# A nanobody against the DUF3781 domain-containing protein of Solobacterium

A tryptophan projects from a helix of the target, the DUF3781 domain-containing protein of Solobacterium, offering a broad ring to cover and an NH group to hydrogen bond. Hydrophobic and charged side chains continue along the helix beyond it. The binder is a nanobody of 119 residues. Every structure and binding effect described here is a computational prediction, and none has been measured.

Target sequence: MNCSKYHWWGNDDDWKECIERYAKDVKEILSHNTKILKNETIEKFLLNIDNINVTSEGRIRIKESLNLNLEDVVEYCKNKISDKNCKISREGKNWICITDDIKILVNACSYMIVSAKKR

Starting nanobody: QVQLVESGGGLVQAGGSLRLSCGASGTIGLILAWGWYRQASGKQRELVASIVLMRGSPYADSVKGRFTISRDNAKNTVYLQMNSLKPEDTAVYYCKAYDISPYENTWYWGQGTQVTVSS

Predicted complex (target, then binder):
């Protein structure tokens, strides 16, 4: 939308009207990008929780950090992330999952557990 | 709510320069547009310069070539560089901003700063 069509100068009403119309266009662009972001929402992350995995090296580090013996590291982390008290947020390419006692980072693209550490 | 505070006004001799600033504070969404207005004694308030996100920076004919509007999005601040000042530029200068958010769009005015140009 070319705001020059509305005679931006002269009085407050003309400029105000032009800017308010332009804001509708900008909000549509932002809403479209928000819909894209919603496709990577927390709900979608949780619905795909079974895709979470860990490298062989990551398994060893996480077992040591969390003092886990004979337990499935991936299943343990899934249970923690699915807990109602787990706070889930996004930082860059990682999901950040914080419970009362541990912090779990999961790559949003590969679903690989990056780290799990006691807090 | 957003608060706008102007600064940089004062007394200057004809031919001189001043730089006005307007800082926004409070709960800011996205400031889509800034405008600088002026109101000389006994006259109507007039828009002299505007800057719009992803668009141009139009000016009133009376200030073209002498005034330059700019913005610093990281500081939520707009500037007005006023060169080759004339006694006719004497006025209270106000900033105005349009803040947009998902549910609400709001116009805000500053309190004004006096610019006095002596002959």
């Amino acid at each position: 939308m070319n705001c020059s069509k509305y005679h931006w100068w002269g009085n407050d009403d003309d400029w105000k009207e032009c800017i308010e119309r332009y804001a509708k266009d900008v909000k549509e662009i932002l809403s479209h990008n928000t819909k894209i972001l919603k496709n990577e929402t927390i709900e979608k992350f949780l619905l795909n929780i079974d895709n979470i995995n860990v490298t062989s090296e990551g398994r060893i580090r996480i077992k040591e950090s969390l003092n886990l013996n004979l337990e499935d590291v991936v299943e343990y982390c899934k249970n923690k992330i699915s807990d109602k008290n787990c706070k889930i947020s996004r930082e860059g390419k990682n999901w950040i999952c914080i419970t009362d006692d541990i912090k779990i980072l999961v790559n949003a693209c590969s679903y690989m557990i990056v780290s799990a550490k006691k807090r | 709510q957003v608060q706008l505070v102007e600064s940089g006004g004062g007394l200057v001799q004809a031919g001189g320069s001043l730089r006005l600033s307007c800082g926004a504070s409070g709960t800011i969404g996205l400031i889509l547009a800034w405008g600088w207005y002026r109101q000389a004694s006994g006259k109507q308030r007039e828009l002299v310069a505007s800057i719009v996100l992803m668009r141009g920076s139009p000016y009133a004919d009376s200030v073209k070539g002498r005034f330059t509007i700019s913005r610093d999005n990281a500081k939520n601040t707009v500037y007005l560089q006023m060169n080759s000042l004339k006694p006719e530029d004497t006025a209270v200068y106000y900033c105005k901003a349009y803040d947009i958010s998902p549910y609400e769009n709001t116009w805000y005015w500053g309190q004004g700063t006096q610019v006095t140009v002596s002959s």

Numbering is sequential along each chain and follows no antibody scheme. At the start, the nanobody surrounds that tryptophan, Trp15, with Ala33, Tyr37, Leu47, Ser50 and Trp107, while its Tyr37 and Lys96 engage target Asp12. Each design is compared with the parent, the best sequence up to that point, and all replacements are in the binder.

## CDR3 and CDR2 along the target helix

Within CDR3, Y98F with I100V decreases the predicted affinity for the target. In the parent, Tyr98 lies across target Ile19, Glu20 and Ala23, and Ile100 rests against target Lys27. The variant cannot be placed reliably on the target. Losing a hydroxyl and a methyl group may loosen the fit, though their effects cannot be separated.

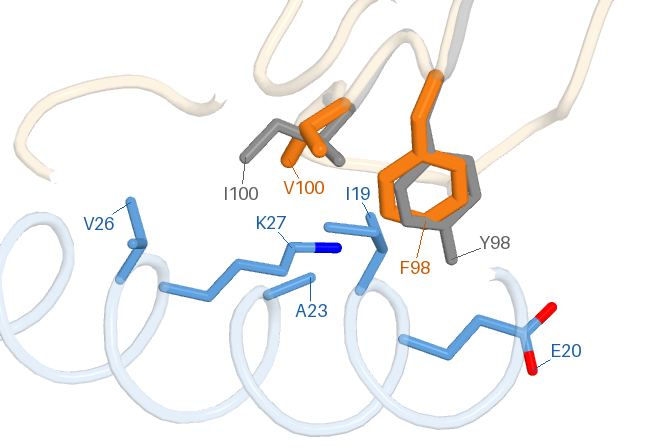
Y98F and I100V laid onto the parent's pose near target Ile19, Glu20, Ala23 and Lys27, with old side chains gray, new ones orange and target residues blue. Each close-up shows one of several predicted models, with close polar atoms joined by dashes; the discussion ignores those that don't recur across predictions.

For the N105L variant, also in CDR3, the modelled interface binds worse. Asn105 hydrogen bonds to target Lys27, which a leucine side chain cannot do. The new complex is too uncertain to show whether that bond or the shape of the loop is at issue.

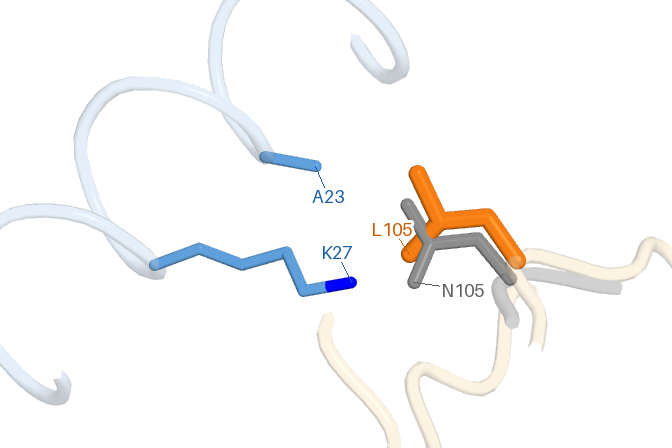
N105L laid onto the parent's pose, beside target Ala23 and Lys27.

With V52Y and Y59F in CDR2, predicted binding comes out weaker than for the parent, with no dependable model of the complex. Val52 fits against target Ile19 and Tyr22, where a tyrosine ring may be too bulky. Tyr59 has no lasting target contact, but its replacement could also contribute.

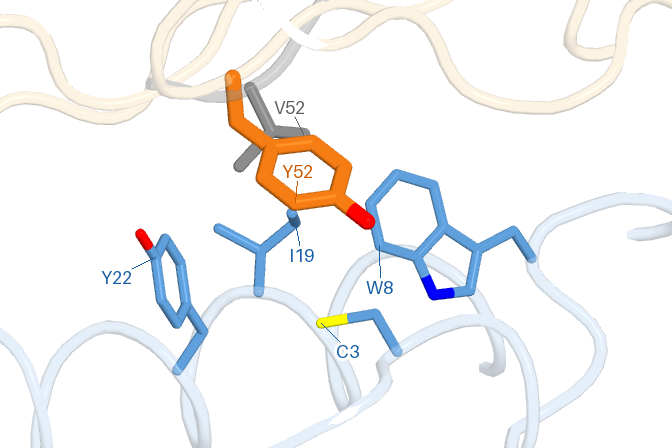
V52Y laid onto the parent's pose, among target Cys3, Trp8, Ile19 and Tyr22.

Combining L53M with Y59K in the same loop lowers the computed affinity. Leu53 hydrogen bonds to target Tyr22 through its backbone, which methionine could in principle do as well. The variant's placement is unresolved, and the old contacts do not explain the loss.

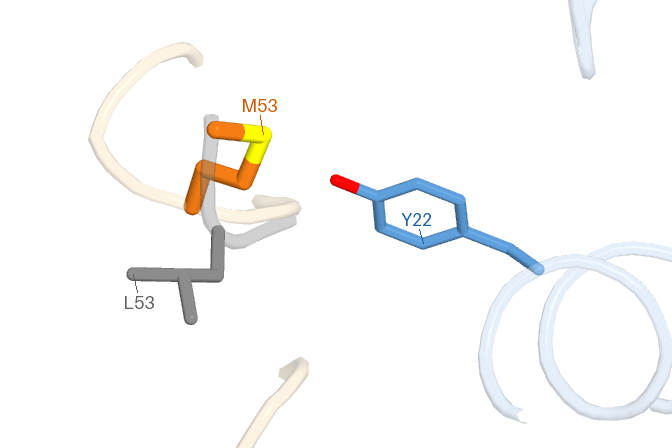
L53M laid onto the parent's pose, next to target Tyr22.

The design carrying Y59Q and Y98E is expected to bind worse, and its orientation is unclear. Glutamate at 98 exchanges a ring covering target Ile19 and Ala23 for a negative charge near target Glu20. Lost cover and repulsion are plausible costs, alongside any effect of changing Tyr59.

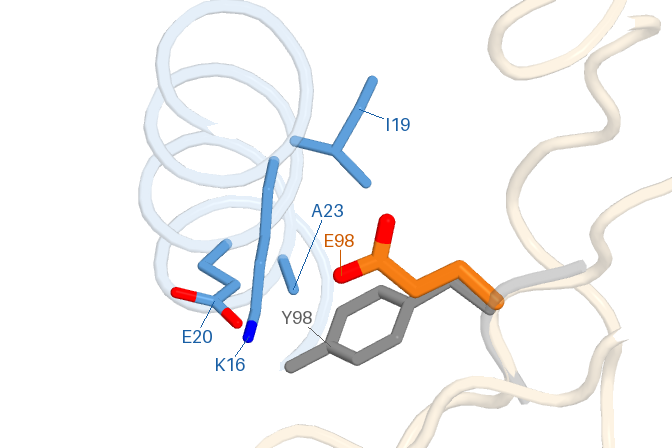
Y98E laid onto the parent's pose, facing target Lys16, Ile19, Glu20 and Ala23.

## The rim of the site and the Trp8 loop

With Y103E in CDR3, predicted binding comes out stronger than for the parent. Neither tyrosine nor glutamate stays in touch with the target, so the contacts offer no explanation. Glutamate may simply suit an exposed loop position. This design becomes the parent.

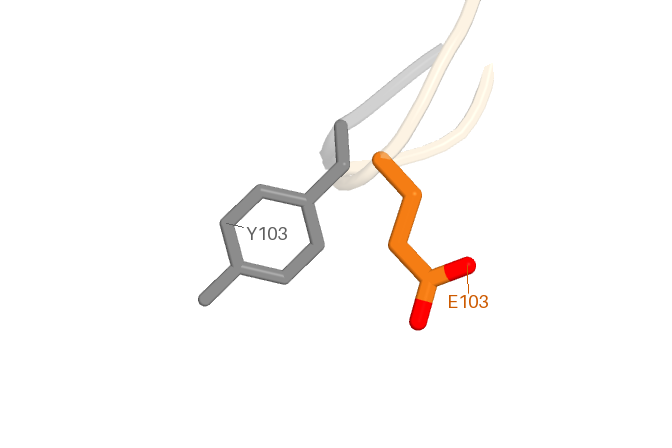
Y103E with the old binder laid onto the new pose, where no target residue is close enough to be drawn.

Together, G56Q in CDR2 and W107Y in CDR3 decrease the modelled affinity and leave the binding geometry in doubt. Gly56 only grazes target Lys5, whereas Trp107 spans target Trp15, Lys16, Ile19 and Glu20 and hydrogen bonds to Glu20. Tyrosine's smaller ring may not reproduce that arrangement, although losing glycine's flexibility could matter too.

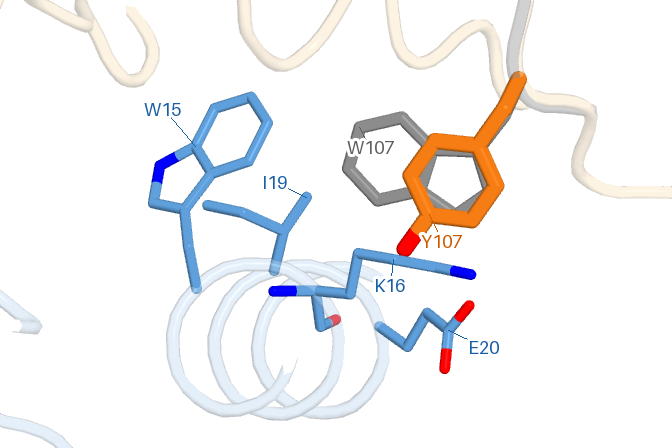
W107Y laid onto the parent's pose, against target Trp15, Lys16, Ile19 and Glu20.

For Y59S alone, the interface is predicted to bind worse, and no trustworthy arrangement emerges. Tyr59 merely brushes target Trp8, so its ring may serve mainly to support CDR2. The result also cautions against blaming the earlier losses on the replacements that accompanied changes at 59.

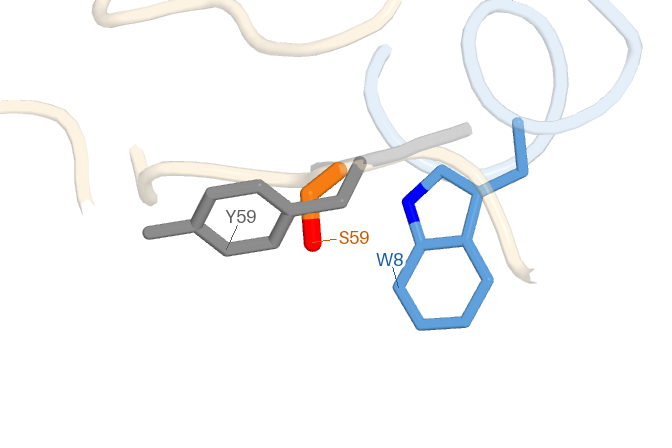
Y59S beside target Trp8.

With W34Y in CDR1 and P58H in CDR2, computed binding is stronger than for the parent. Position 34 stays at the fringe of target Trp15. Pro58 touches target Trp8 and Trp9, while His58 keeps only Trp8 in this model. Elsewhere, the backbone of binder Met54 gains a hydrogen bond to target Asp50, binder Arg55 gains one to target Asn79, and binder Asn105 settles against target Lys27. This suggests a reseating of CDR2, which cannot be credited to either replacement alone. Both are carried forward.

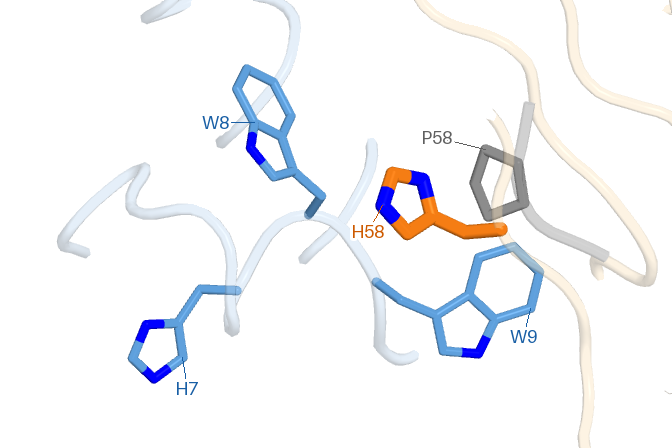
P58H beside target His7, Trp8 and Trp9.

## Around Tyr22 and Lys27

Within CDR2, V52L with Y59P sharply decreases the predicted affinity, and the complex is poorly defined. Leucine, like tyrosine before it, may crowd the space that Val52 fills against target Ile19 and Tyr22. Proline at 59, away from direct contact, could equally distort the backbone.

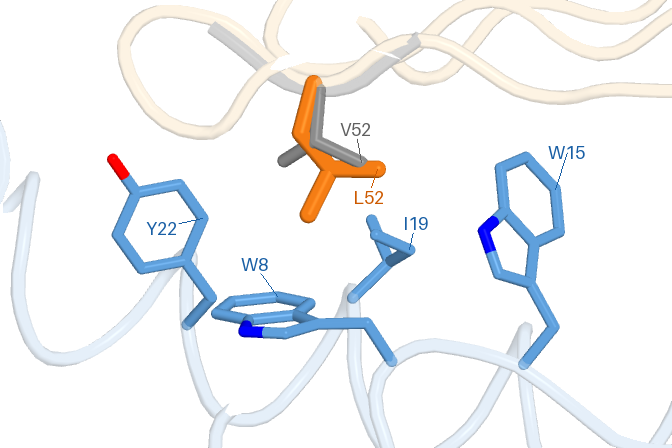
V52L laid onto the parent's pose, among target Trp8, Trp15, Ile19 and Tyr22.

For L32R in CDR1 with S101D in CDR3, the modelled interface binds far worse, with no reliable placement. Leu32 covers target Tyr22, Ala23 and Val26, a largely nonpolar patch that seems ill suited to arginine's charge. The second replacement may also disturb the hydrogen bond from the backbone of Ser101 to target Lys27.

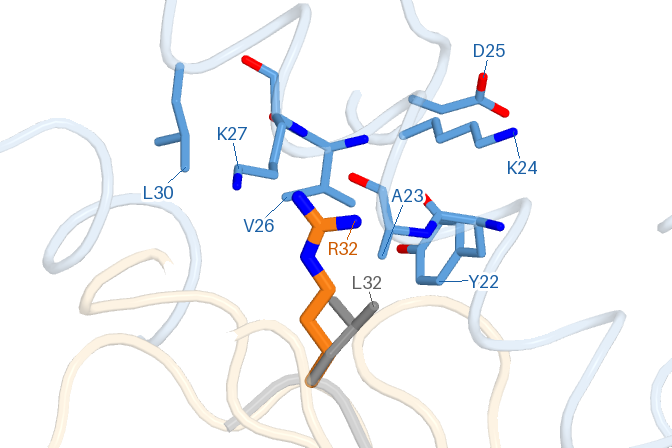
L32R laid onto the parent's pose, near target Tyr22, Ala23, Val26 and Lys27.

With S101D and N105D, predicted binding comes out weaker than for the parent. Asp105 forms a salt bridge with target Lys27 in place of the asparagine's hydrogen bond, but Asp101 loses the backbone bond and hardly reaches that lysine. The CDR2 hydrogen bonds to target Asp50 and Asn79 also disappear. The new charge pair apparently fails to repay these losses.

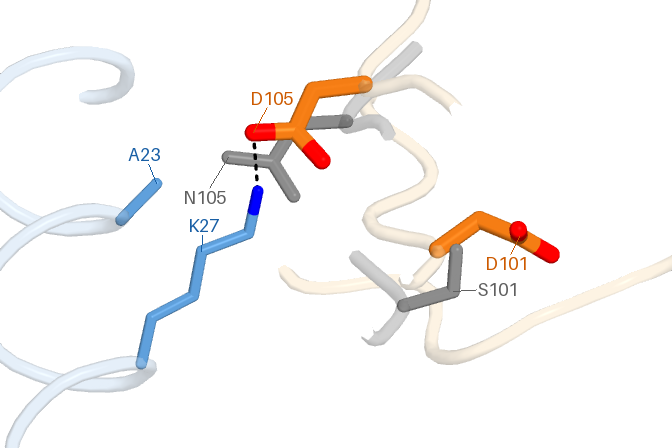
N105D and S101D near target Ala23 and Lys27.

The P102E replacement in CDR3 leaves the computed affinity essentially unaltered. Glutamate, like proline, only skims target Lys27 and forms no salt bridge. Binder Val52 gains contact with target Trp8 without evident benefit, and the parent is retained.

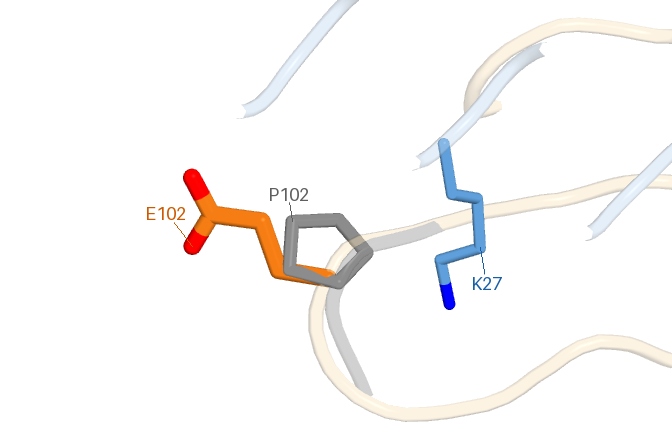
P102E near target Lys27.

## CDR1 and the flanks of the helix

For G29K with L32I, both in CDR1, the interface is predicted to bind far better. Gly29 has no lasting contact, whereas Lys29 lies against target Glu43 and forms a salt bridge with it. Ile32 stays on Ala23 of the target but exchanges Tyr22 and Val26 for Ile19.

Binder Leu30 also reaches target Glu43, and binder Leu53 and Met54 close against target Asp50. Meanwhile binder Leu53 leaves target Leu46, binder Tyr98 leaves target Glu20, and the bond between binder Ser101 and target Lys27 is lost. A new charge anchor and a resettled hydrophobic contact could both help, and neither is tested alone. The pair enters the parent.

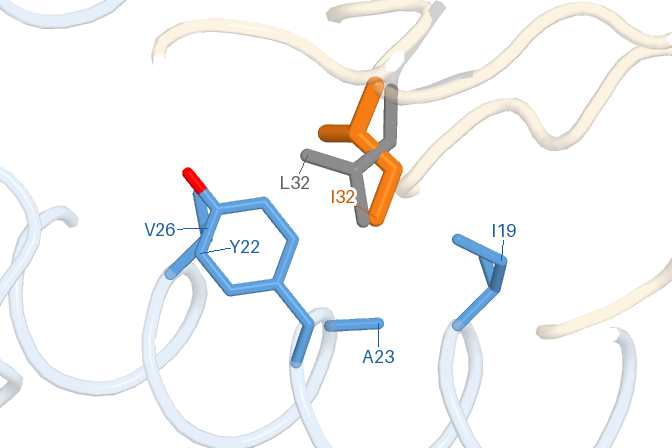
L32I against target Ile19, Tyr22, Ala23 and Val26.

With N105T in CDR3, modelled binding comes out much weaker. Asn105 has no steady contact in this parent, while threonine touches target Lys27. Contacts also appear from binder Leu53, Tyr98 and Pro102 to target Leu46, Glu20 and Leu30, respectively. However, target Asp50 loses its packing with binder Leu53 and Met54 and its hydrogen bond to framework Asn73. Since leucine and aspartate at 105 also occur in weaker designs, asparagine may help to set the loop's shape and hence the seating of the whole nanobody.

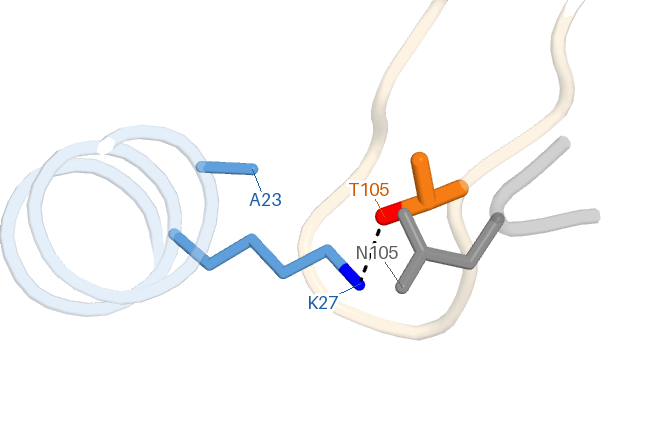
N105T near target Ala23 and Lys27.

Within CDR3, I100L with W107L greatly decreases the expected affinity, leaving no credible model of the complex. Ile100 now nestles among target Ala23, Val26, Lys27 and Leu30, where leucine's different branching may fit poorly. At 107, leucine can neither match the indole's coverage of target Trp15, Lys16 and Ile19 nor hydrogen bond to Glu20.

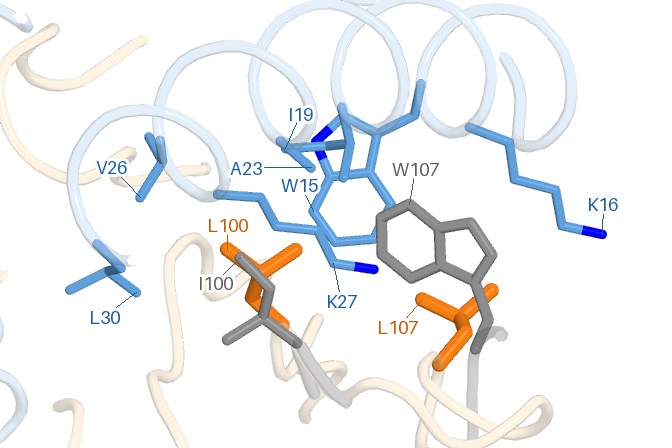
I100L and W107L along the target residues from Trp15 to Leu30, including Ile19, Ala23 and Lys27.

For R55V in CDR2 with N105L in CDR3, the predicted interface binds far worse and its geometry is uncertain. Arg55 lies along target Trp8, Tyr22 and Asn79 and hydrogen bonds to Asn79 and Ser82. Valine lacks both the reach and the polar groups, but N105L is unfavorable by itself in an earlier parent, so the two may share the loss.

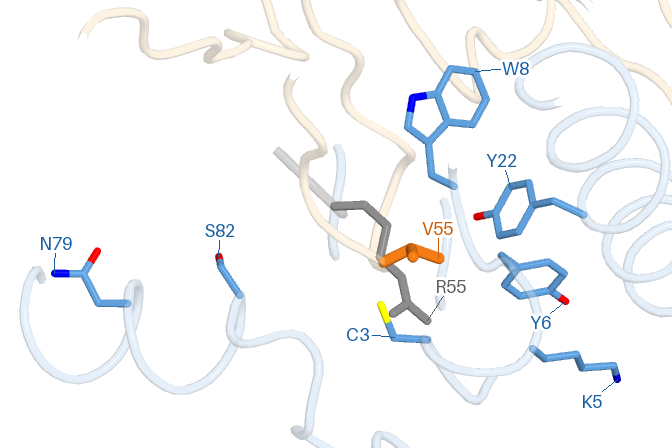
R55V among target Trp8, Tyr22, Asn79 and Ser82.

## The complete interface

The best design carries G29K, L32I, W34Y, P58H and Y103E. It is predicted to bind far better than the starting nanobody, with a confidently modelled interface.

Final nanobody: QVQLVESGGGLVQAGGSLRLSCGASGTIKLIIAYGWYRQASGKQRELVASIVLMRGSHYADSVKGRFTISRDNAKNTVYLQMNSLKPEDTAVYYCKAYDISPEENTWYWGQGTQVTVSS

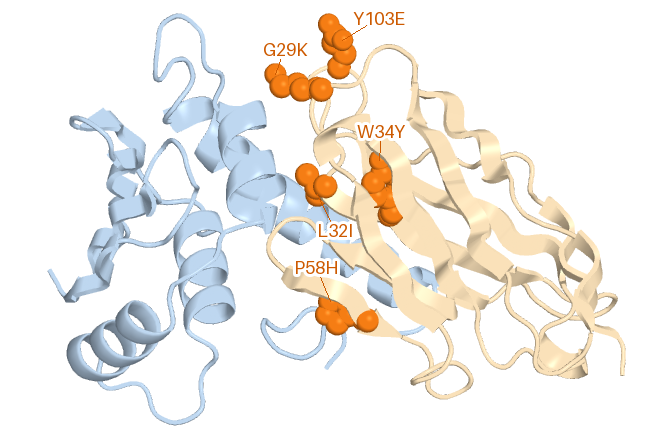
The whole final complex, with the target pale blue, the binder pale orange and side chains that differ from the start shown as orange spheres.

The predictions favor hydrophobic cover along the target helix from Trp15 to Leu30. The binder supplies it with a small Ala33, compact branched side chains at Ile32, Val52 and Ile100, and large rings at Tyr98 and Trp107. Polar partners border this strip: binder Ser50 for target Trp15, Trp107 for target Glu20, and Tyr37 and Lys96 for target Asp12.

On the flanks, the favored design places a positive Lys29 against target Glu43 and His58 against target Trp8 and Trp9, with a hydrogen bond to the Trp8 backbone. Binder Leu53, Met54 and Asn73 gather around target Asp50, and the long, polar Arg55 reaches target Asn79 and Ser82.

The predictions argue for keeping binder Tyr59 and Asn105 despite their scant contacts, and for glutamate at 103. With less certainty, since these replacements come in pairs, they argue against extra bulk at 52, charge at 32 or 98, and smaller side chains at 55 or 107. Acidic residues near target Lys27 bring no computed gain, and the models favor preserving the contacts around target Asp50 over adding new ones to that lysine.